Designing a minibinder against the deacylase YbaK

The site on the Cys-tRNA(Pro)/Cys-tRNA(Cys) deacylase YbaK posed a problem of mixed chemistry: a binder had to satisfy the backbone of an exposed strand, cover nonpolar side chains and accommodate nearby charges of both signs.

Target sequence: MHPMFDRLVALLDARSASYRVLMHDAEGQSARVAEIRGTEPGQGAKAMLCSLKGQAEPYALVILPGDQKLDMKKVGAALGGKKAELVKAETAMELTGCRIGAIPPFVFDERIQLIVDPALTTRYAEIAFNAGRLDASMVLDTKDYLAIAMPRLLDISQA

Starting binder: MEEELKKAFEEFQKIGVEIWFPNEKNVLVVIRFPKGVSSEEKREIFEKVFEFMEKIRKERKKQ

Structure prediction before any mutation:
């Protein structure tokens, strides 16, 4: 069992969210997993864990459409600094309990801010993401996602 | 599709679970629950589907 997957099911069920589960071959790359799921690339909630360059805390889990690229200067500004960088895979696993590519667009640790690009939440009625496992995804109603996750909404993608 | 997989899905479908295969070349299982399925029942169904899919993957690697 994967603790993050179980946590998400419990959270979504407690909130009566509209979702379905997709079980598939393991895949963590946004474009490849969108093909496997049969979803649009921009429908995928790409999750990247960041901090200010050269620092540990504060952390941000930044979420953007799977067909867009992250802007590290915008993330840095959101964290009160100049430029952000990706957290190392080992640290990301320690903070989230998930491998890179399996991190869902939810935060359960007070050290981590959840920042979501509105481009993800305004284009599709449903979003798709890996649910703590590389071989399982969820497709979740976007309004339900916003009501449950209550993210900080900021434009963090490259133009 | 494997005969064992079909039997497992038929059992889940008896309690109203929607299960389908959008892509015949890859193992992709989509699961949607009706209202009224308990969290315990969902967990048991997920566990059985994960175990079955792991068995299929192992069988394919041996080939």
């Amino acid at each position: 069992m994967h603790p993050m997957f179980d946590r998400l099911v419990a959270l979504l069920d407690a909130r009566s969210a509209s979702y379905r589960v997709l079980m598939h071959d393991a895949e963590g790359q946004s474009a490849r997993v969108a093909e496997i799921r049969g979803t649009e690339p921009g429908q995928g909630a790409k999750a990247m864990l960041c901090s200010l360059k050269g620092q540990a805390e504060p952390y941000a889990l930044v979420i953007l459409p799977g067909d867009q690229k992250l802007d590290m200067k915008k993330v840095g500004a959101a964290l009160g600094g100049k430029k952000a960088e990706l957290v190392k895979a080992e640290t990301a696993m320690e903070l989230t309990g998930c491998r890179i590519g399996a991190i869902p667009p939810f935060v359960f640790d007070e050290r981590i801010q959840l920042i979501v690009d509105p481009a993800l939440t305004t284009r599709y009625a449903e979003i798709a993401f890996n649910a703590g496992r590389l071989d399982a995804s969820m497709v979740l109603d976007t309004k339900d996602y916003l009501a449950i996750a209550m993210p900080r909404l900021l434009d963090i993608s490259q133009a | 599709m494997e005969e064992e997989l079909k039997k497992a899905f038929e059992e889940f479908q008896k309690i109203g679970v929607e299960i389908w295969f959008p892509n015949e070349k890859n193992v992709l299982v989509v699961i949607r629950f009706p209202k009224g399925v308990s969290s315990e029942e969902k967990r048991e169904i997920f566990e059985k589907v994960f175990e079955f899919m792991e068995k299929i993957r192992k069988e394919r690697k041996k080939q």

All structures and binding effects described here were predicted by computation, and none was measured in an experiment.

In the 63-residue starting design, the binder's second strand paired with the target's strand, Val29 and Ile31 making backbone hydrogen bonds to Met23 and Val21, respectively. The binder's second helix lay alongside. Each variant was compared with the parent sequence, the best design up to that point.

The first variant, Arg32→Glu/Glu54→His, changed a loop residue that lay against the target's Arg20 and a helix residue with no steady contact. Predicted affinity was essentially unchanged. Glu32 still rested on Arg20 and His54 stayed free, so offering an opposite charge brought no evident benefit in this pairing.

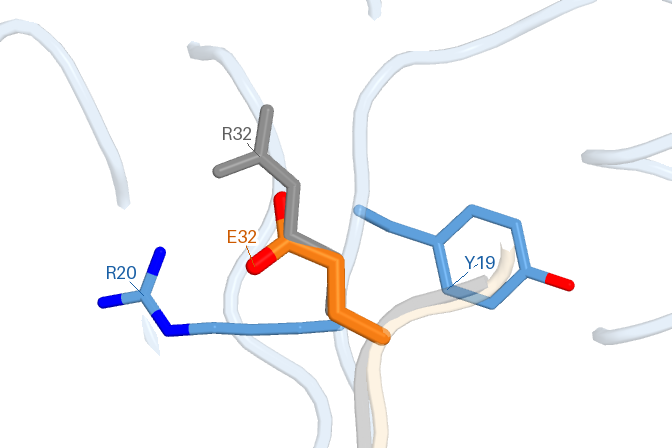
Arg32→Glu beside the target's Tyr19 and Arg20, with the old side chain gray, the new one orange and target residues blue. The close-ups each come from a single predicted structure, whose polar contacts are dashed; the discussion ignores those that don't recur across predictions.

Val30→Thr/Phe50→Arg altered a strand residue touching the target's Arg20 and Leu22, and a helix residue touching its Phe5, Met23, Arg133 and Ala136. The variant performed about as well in silico, and the parent sequence was kept. Thr30, shaped much like valine, held both contacts, while Arg50 only grazed Met23, suggesting that the ring was dispensable.

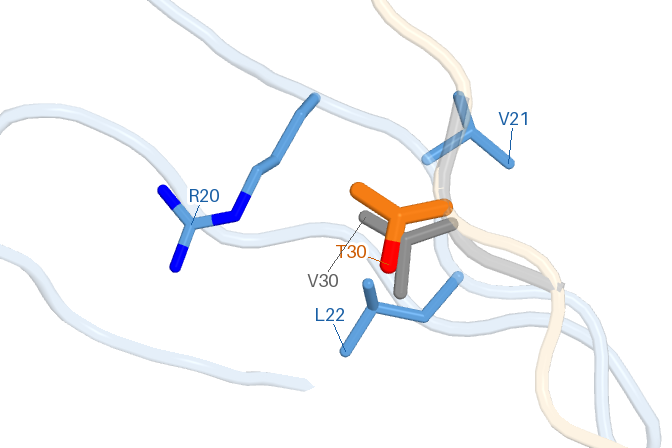
Val30→Thr with the target's Arg20, Val21 and Leu22.

In Ile31→Glu/Glu47→Val, the isoleucine had bonded to the target's Val21 and covered Met23, while the glutamate had hardly reached its Met1. This was predicted to bind worse. Val47 settled against Met1, but the strand pairing slipped by one residue, handing the backbone bonds to binder residues 28 and 30. A charge at position 31 probably could not sit comfortably against the methionine.

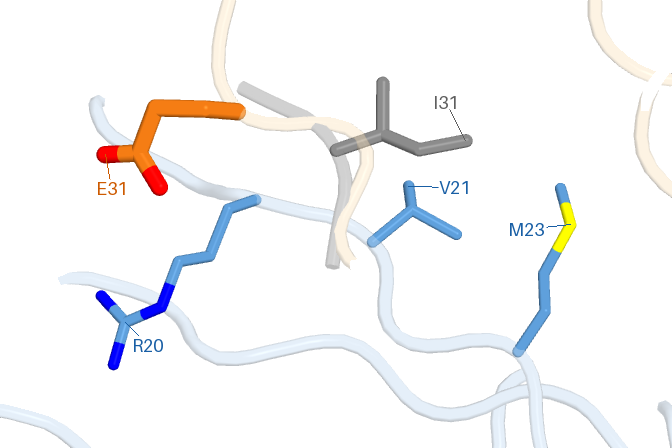
Ile31→Glu with the target's Arg20, Val21 and Met23.

Lys42→Asn/Val49→Lys replaced two helix residues, one salt-bridged to the target's Asp13 and one resting on its Met23. The result was a large predicted loss, with no reliable docked arrangement. Losing the ion pair, placing a charge against methionine, or both could have been responsible.

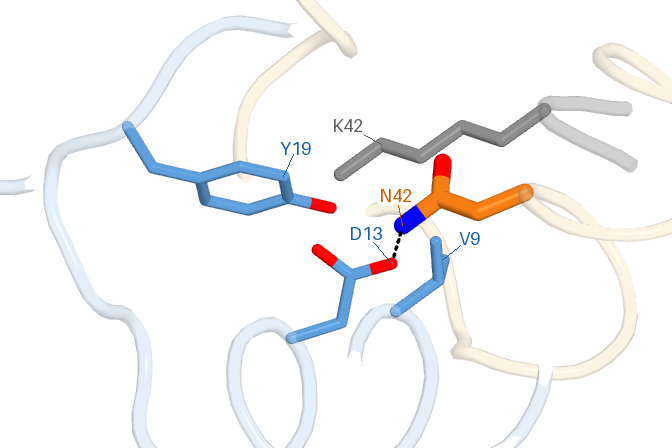
Lys42→Asn with the target's Val9, Asp13 and Tyr19.

Val27→Tyr/Ile31→Trp enlarged a loop residue that skimmed the target's Met23, His24 and Asp25, along with the strand isoleucine lying on Met23. The pair was expected to reduce affinity. Tyr27 gained packing on the target's Met23, His24 and Ile36, but Trp31 lay against Arg20 and lost the backbone bond to Val21. The indole may have been too bulky for the original pairing.

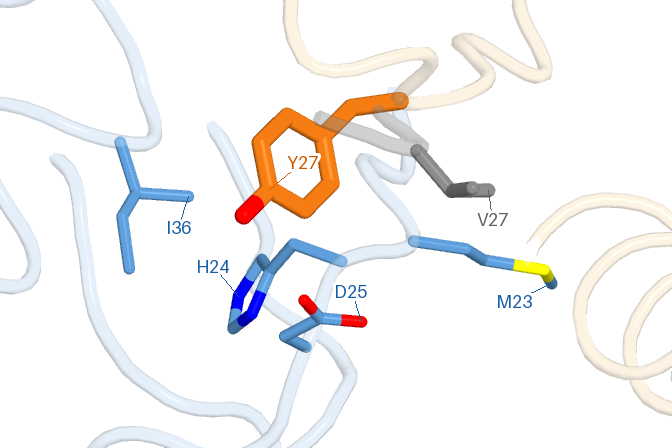
Val27→Tyr with the target's Met23, His24, Asp25 and Ile36.

Lys42→Tyr/Phe46→Gln changed the partner of the target's Asp13 and a helix ring nestled among its Phe5, Val9, Val21 and Met23. It underperformed severely in silico, and the binder could not be placed with confidence. A polar amide was plausibly a poor match for that hydrophobic patch.

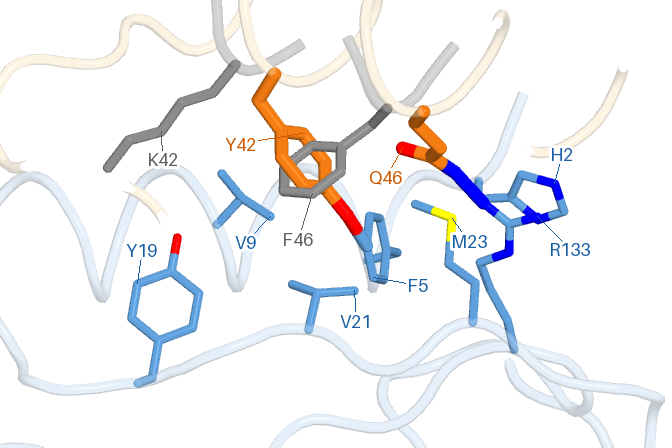
Phe46→Gln and Lys42→Tyr amid target residues including Phe5, Val9, Tyr19, Val21 and Met23.

Val29→Leu/Lys42→Tyr combined the same lysine substitution with one at the strand residue bonded to the target's Met23. This was a predicted loss. Leu29 kept the backbone bond and added packing on Met23, while Tyr42 touched the target's Val9 and hydrogen-bonded to Asp13, perhaps a weak replacement for a salt bridge. Since docking survived with Tyr42, the preceding collapse probably owed much to Gln46.

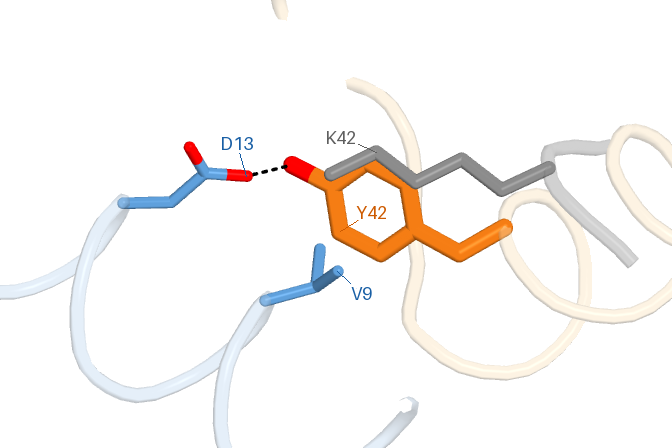
Lys42→Tyr with the target's Val9 and Asp13, the old binder superimposed on the new pose.

Leu28→Tyr/Val49→Arg exchanged a strand residue lying on the target's Leu22 and Arg37, and the valine on its Met23. The variant was predicted to bind far worse and had no credible binding mode. Both variants with a long cation at position 49 had now fared this way, implicating that position, although neither isolated it.

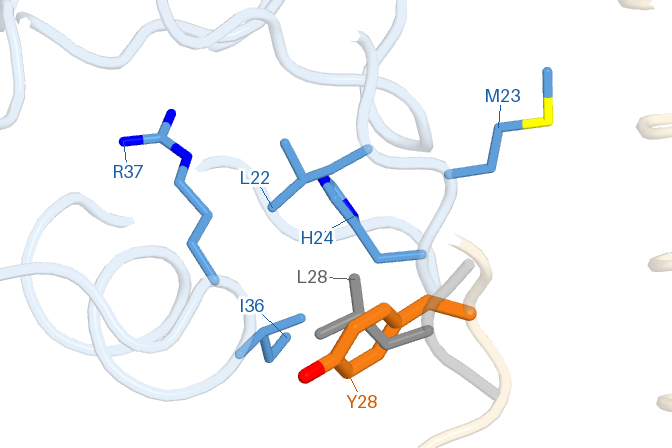
Leu28→Tyr with the target's Leu22, Met23, His24, Ile36 and Arg37.

Arg32→Leu/Arg57→Ser removed two arginines. The first had touched the target's Arg20; the second, on the helix, had salt-bridged to its Asp25 and Asp135 and bonded to the His24 backbone. This was expected to reduce affinity. Leu32 stayed on Arg20, but Ser57 scarcely reached Asp25, making the lost polar contacts a possible cause.

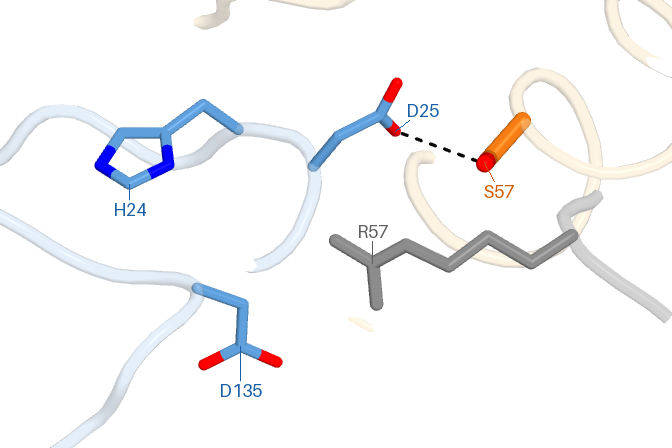
Arg57→Ser with the target's His24, Asp25 and Asp135.

Val30→Leu/Arg57→Asn replaced that helix arginine again, together with the valine spanning the target's Arg20 and Leu22. It underperformed in silico. Asn57 only brushed Asp25, Leu30 retained Leu22 alone, and the binder's Leu28 left the target's Arg37. A new salt bridge from the binder's Arg43 to the target's Asp6 apparently did not compensate.

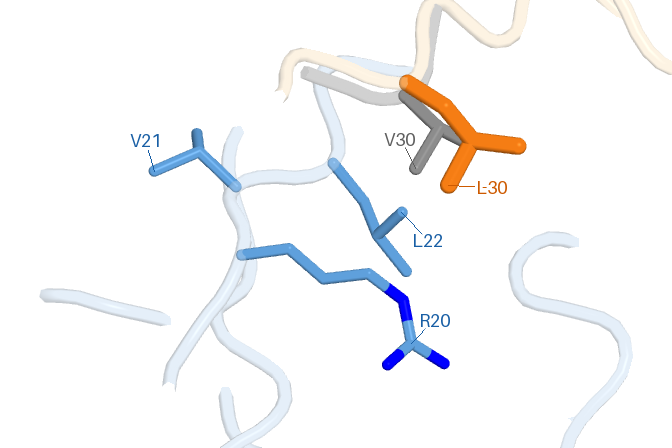
Val30→Leu with the target's Arg20, Val21 and Leu22.

Ser39→Val/Phe46→Trp changed a helix serine at the fringe of the target's Asp13 and the ring in the hydrophobic patch. The outcome was a predicted loss. Val39 made only glancing contacts, and Trp46 touched the same residues as phenylalanine. Crowding was conceivable, but the contacts did not explain the result.

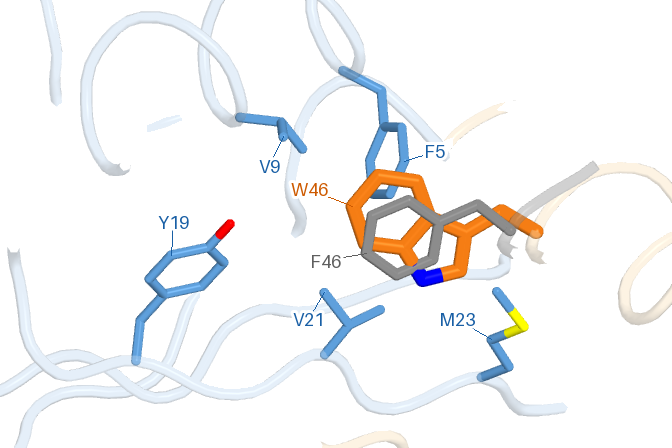
Phe46→Trp with the target's Phe5, Val9, Tyr19, Val21 and Met23.

Val30→Ile/Arg57→Ala revisited the valine on the target's Arg20 and Leu22 and the arginine bridging its aspartates. Predicted binding stayed about level, and the parent sequence stood. Ile30 kept both contacts, Ala57 made no lasting ones, and the binder's Phe46 reached the target's Met1. Arg57 therefore seemed inessential, so the earlier losses could not be blamed simply on its removal.

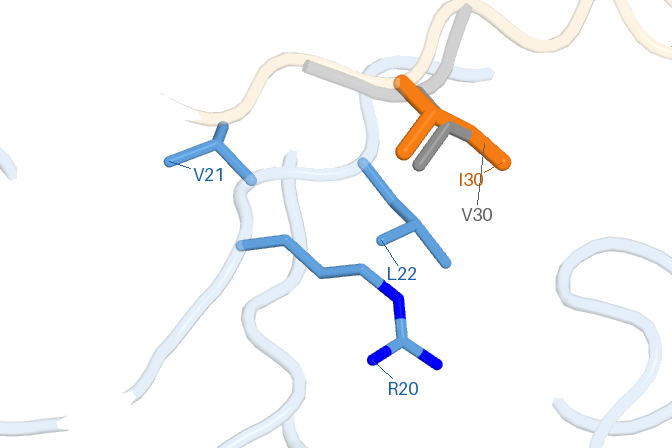
Val30→Ile with the target's Arg20, Val21 and Leu22.

Leu28→Val/Phe46→Met altered the leucine on the target's Leu22 and Arg37 and the ring in the hydrophobic patch. This was expected to enhance affinity and became the parent sequence. Val28 shifted to the target's His24 and Ile36, while Met46 kept Phe5, Val21 and Met23. The binder's Trp20, Asn26 and Lys42 picked up the target's Arg20, Ile36 and Tyr19, respectively. Smaller or more flexible hydrophobes may have let the binder reseat, though neither substitution could be credited alone.

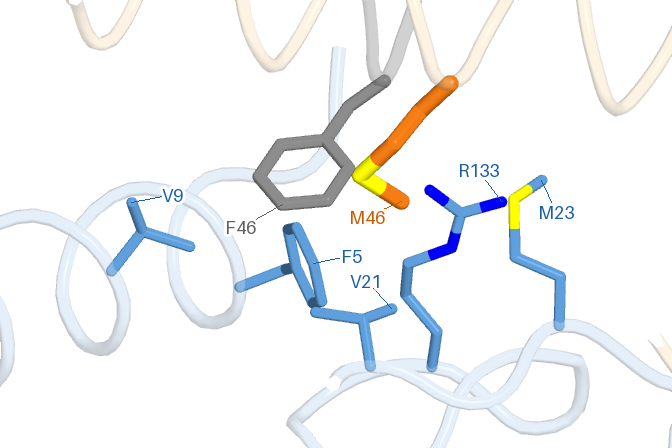
Phe46→Met with the target's Phe5, Val9, Val21, Met23 and Arg133.

Asn23→Lys/Phe50→His changed a binder loop residue just touching the target's Ile36 and the ring that now rested only on Met23. It was predicted to bind worse. Lys23 merely approached the target's Glu35, His50 had little hold on Met23, and the binder's Trp20 left Arg20. Packing seemed to have been given up without a salt bridge in return.

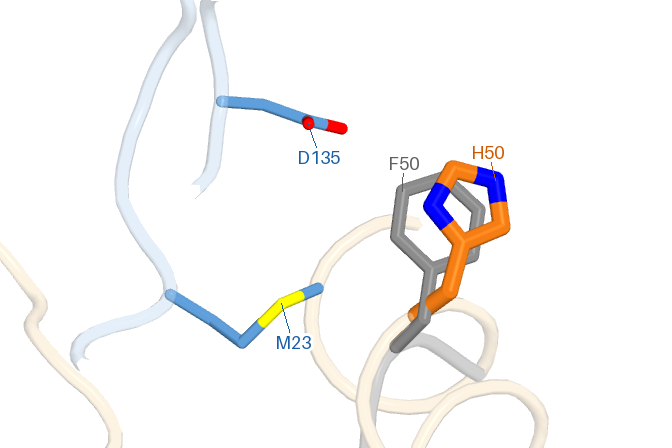
Phe50→His with the target's Met23 and Asp135.

Trp20→Asp/Met53→His replaced a residue of the binder's first strand lying on the target's Arg20 and a helix residue covering its Met23 and His24. The variant underperformed in silico. His53 kept both neighbors, but Asp20 found no stable partner. Losing the indole, or making the cover over Met23 more polar, may have outweighed contacts gained elsewhere.

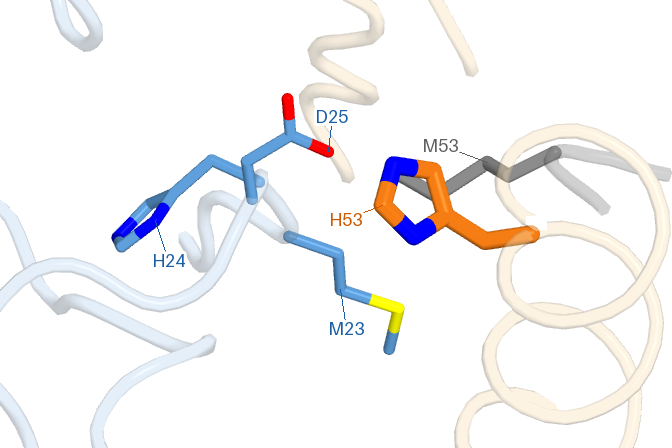
Met53→His with the target's Met23, His24 and Asp25.

Val29→Ala/Lys61→Arg trimmed the residue backbone-bonded to the target's Met23 and exchanged a helix lysine with no persistent contact. This gave a predicted gain and was carried forward. Ala29 kept the bond and Arg61 remained free. The binder's Trp20 moved to the target's Gly38, its Pro22 met Arg37, and its Asn23 bonded to the Glu35 backbone, while some other contacts lapsed. The benefit was probably indirect, perhaps from closer seating.

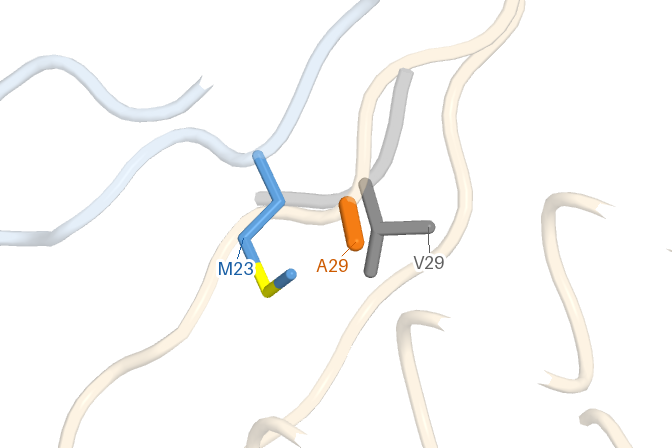
Val29→Ala with the target's Met23.

Val30→Thr/Phe50→Arg was then applied to this parent sequence, where the valine touched the target's Arg20 and Leu22 and the ring touched Met23. This time it outperformed in silico and was retained. Thr30 held both contacts, Arg50 again only skimmed Met23, and the binder's Pro22 left the target's Arg37. The contacts did not account for the gain, which evidently depended on the intervening substitutions.

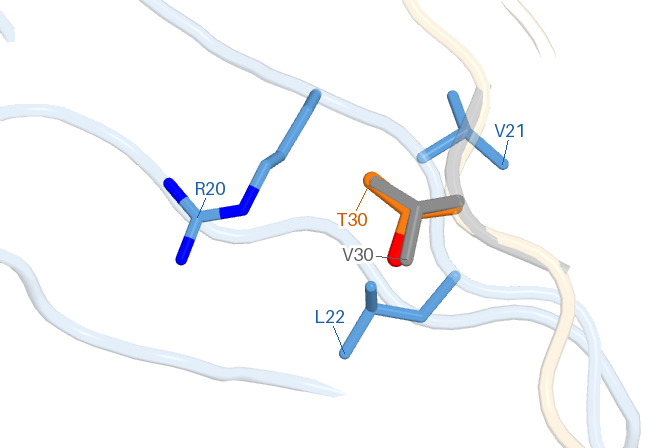
Val30→Thr in the later parent sequence, with the target's Arg20, Val21 and Leu22.

That variant was the best overall. It carried Leu28→Val/Val29→Ala/Val30→Thr/Phe46→Met/Phe50→Arg/Lys61→Arg and was predicted to bind far better than the starting design, through a confidently modelled interface.

Final binder: MEEELKKAFEEFQKIGVEIWFPNEKNVVATIRFPKGVSSEEKREIMEKVREFMEKIRKERRKQ

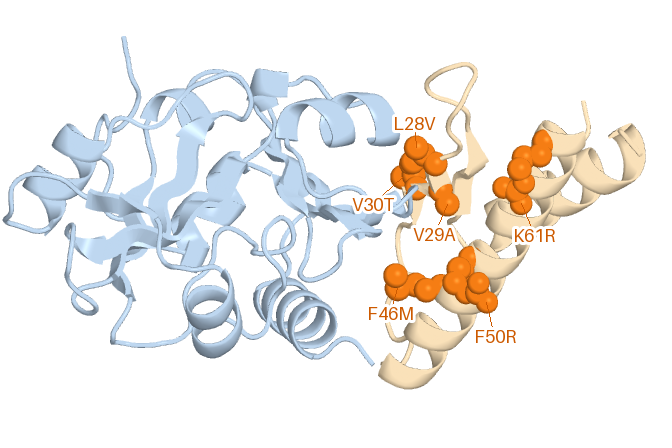
The final complex, with the target pale blue, the binder pale orange and side chains that differ from the start as orange spheres.

Taken together, the predictions favored a binder strand paired to the target's Met23 and Val21 through positions 29 and 31, with alanine at 29 and isoleucine at 31. Compact, beta-branched residues suited binder positions 28 and 30, which finally lay over the target's Arg20, Leu22 and Arg37. On the binder's helix, the predictions favored nonpolar cover for the target's Met23 from Met46, Val49 and Met53, with Met46 also reaching Phe5, whereas position 50 needed no ring.

Around that core, the favored design paired its Lys42, Arg43 and Arg57 with the target's Asp13, Asp6 and Asp25, respectively, though Arg57 appeared replaceable. Its Asn23 and Asn26 hydrogen-bonded to the target's Glu35 backbone and Asp25. With the caveat that substitutions always came in pairs, the predictions argued against charge or bulk at binder position 31, glutamine or tryptophan at 46, a long cation at 49, and giving up Lys42.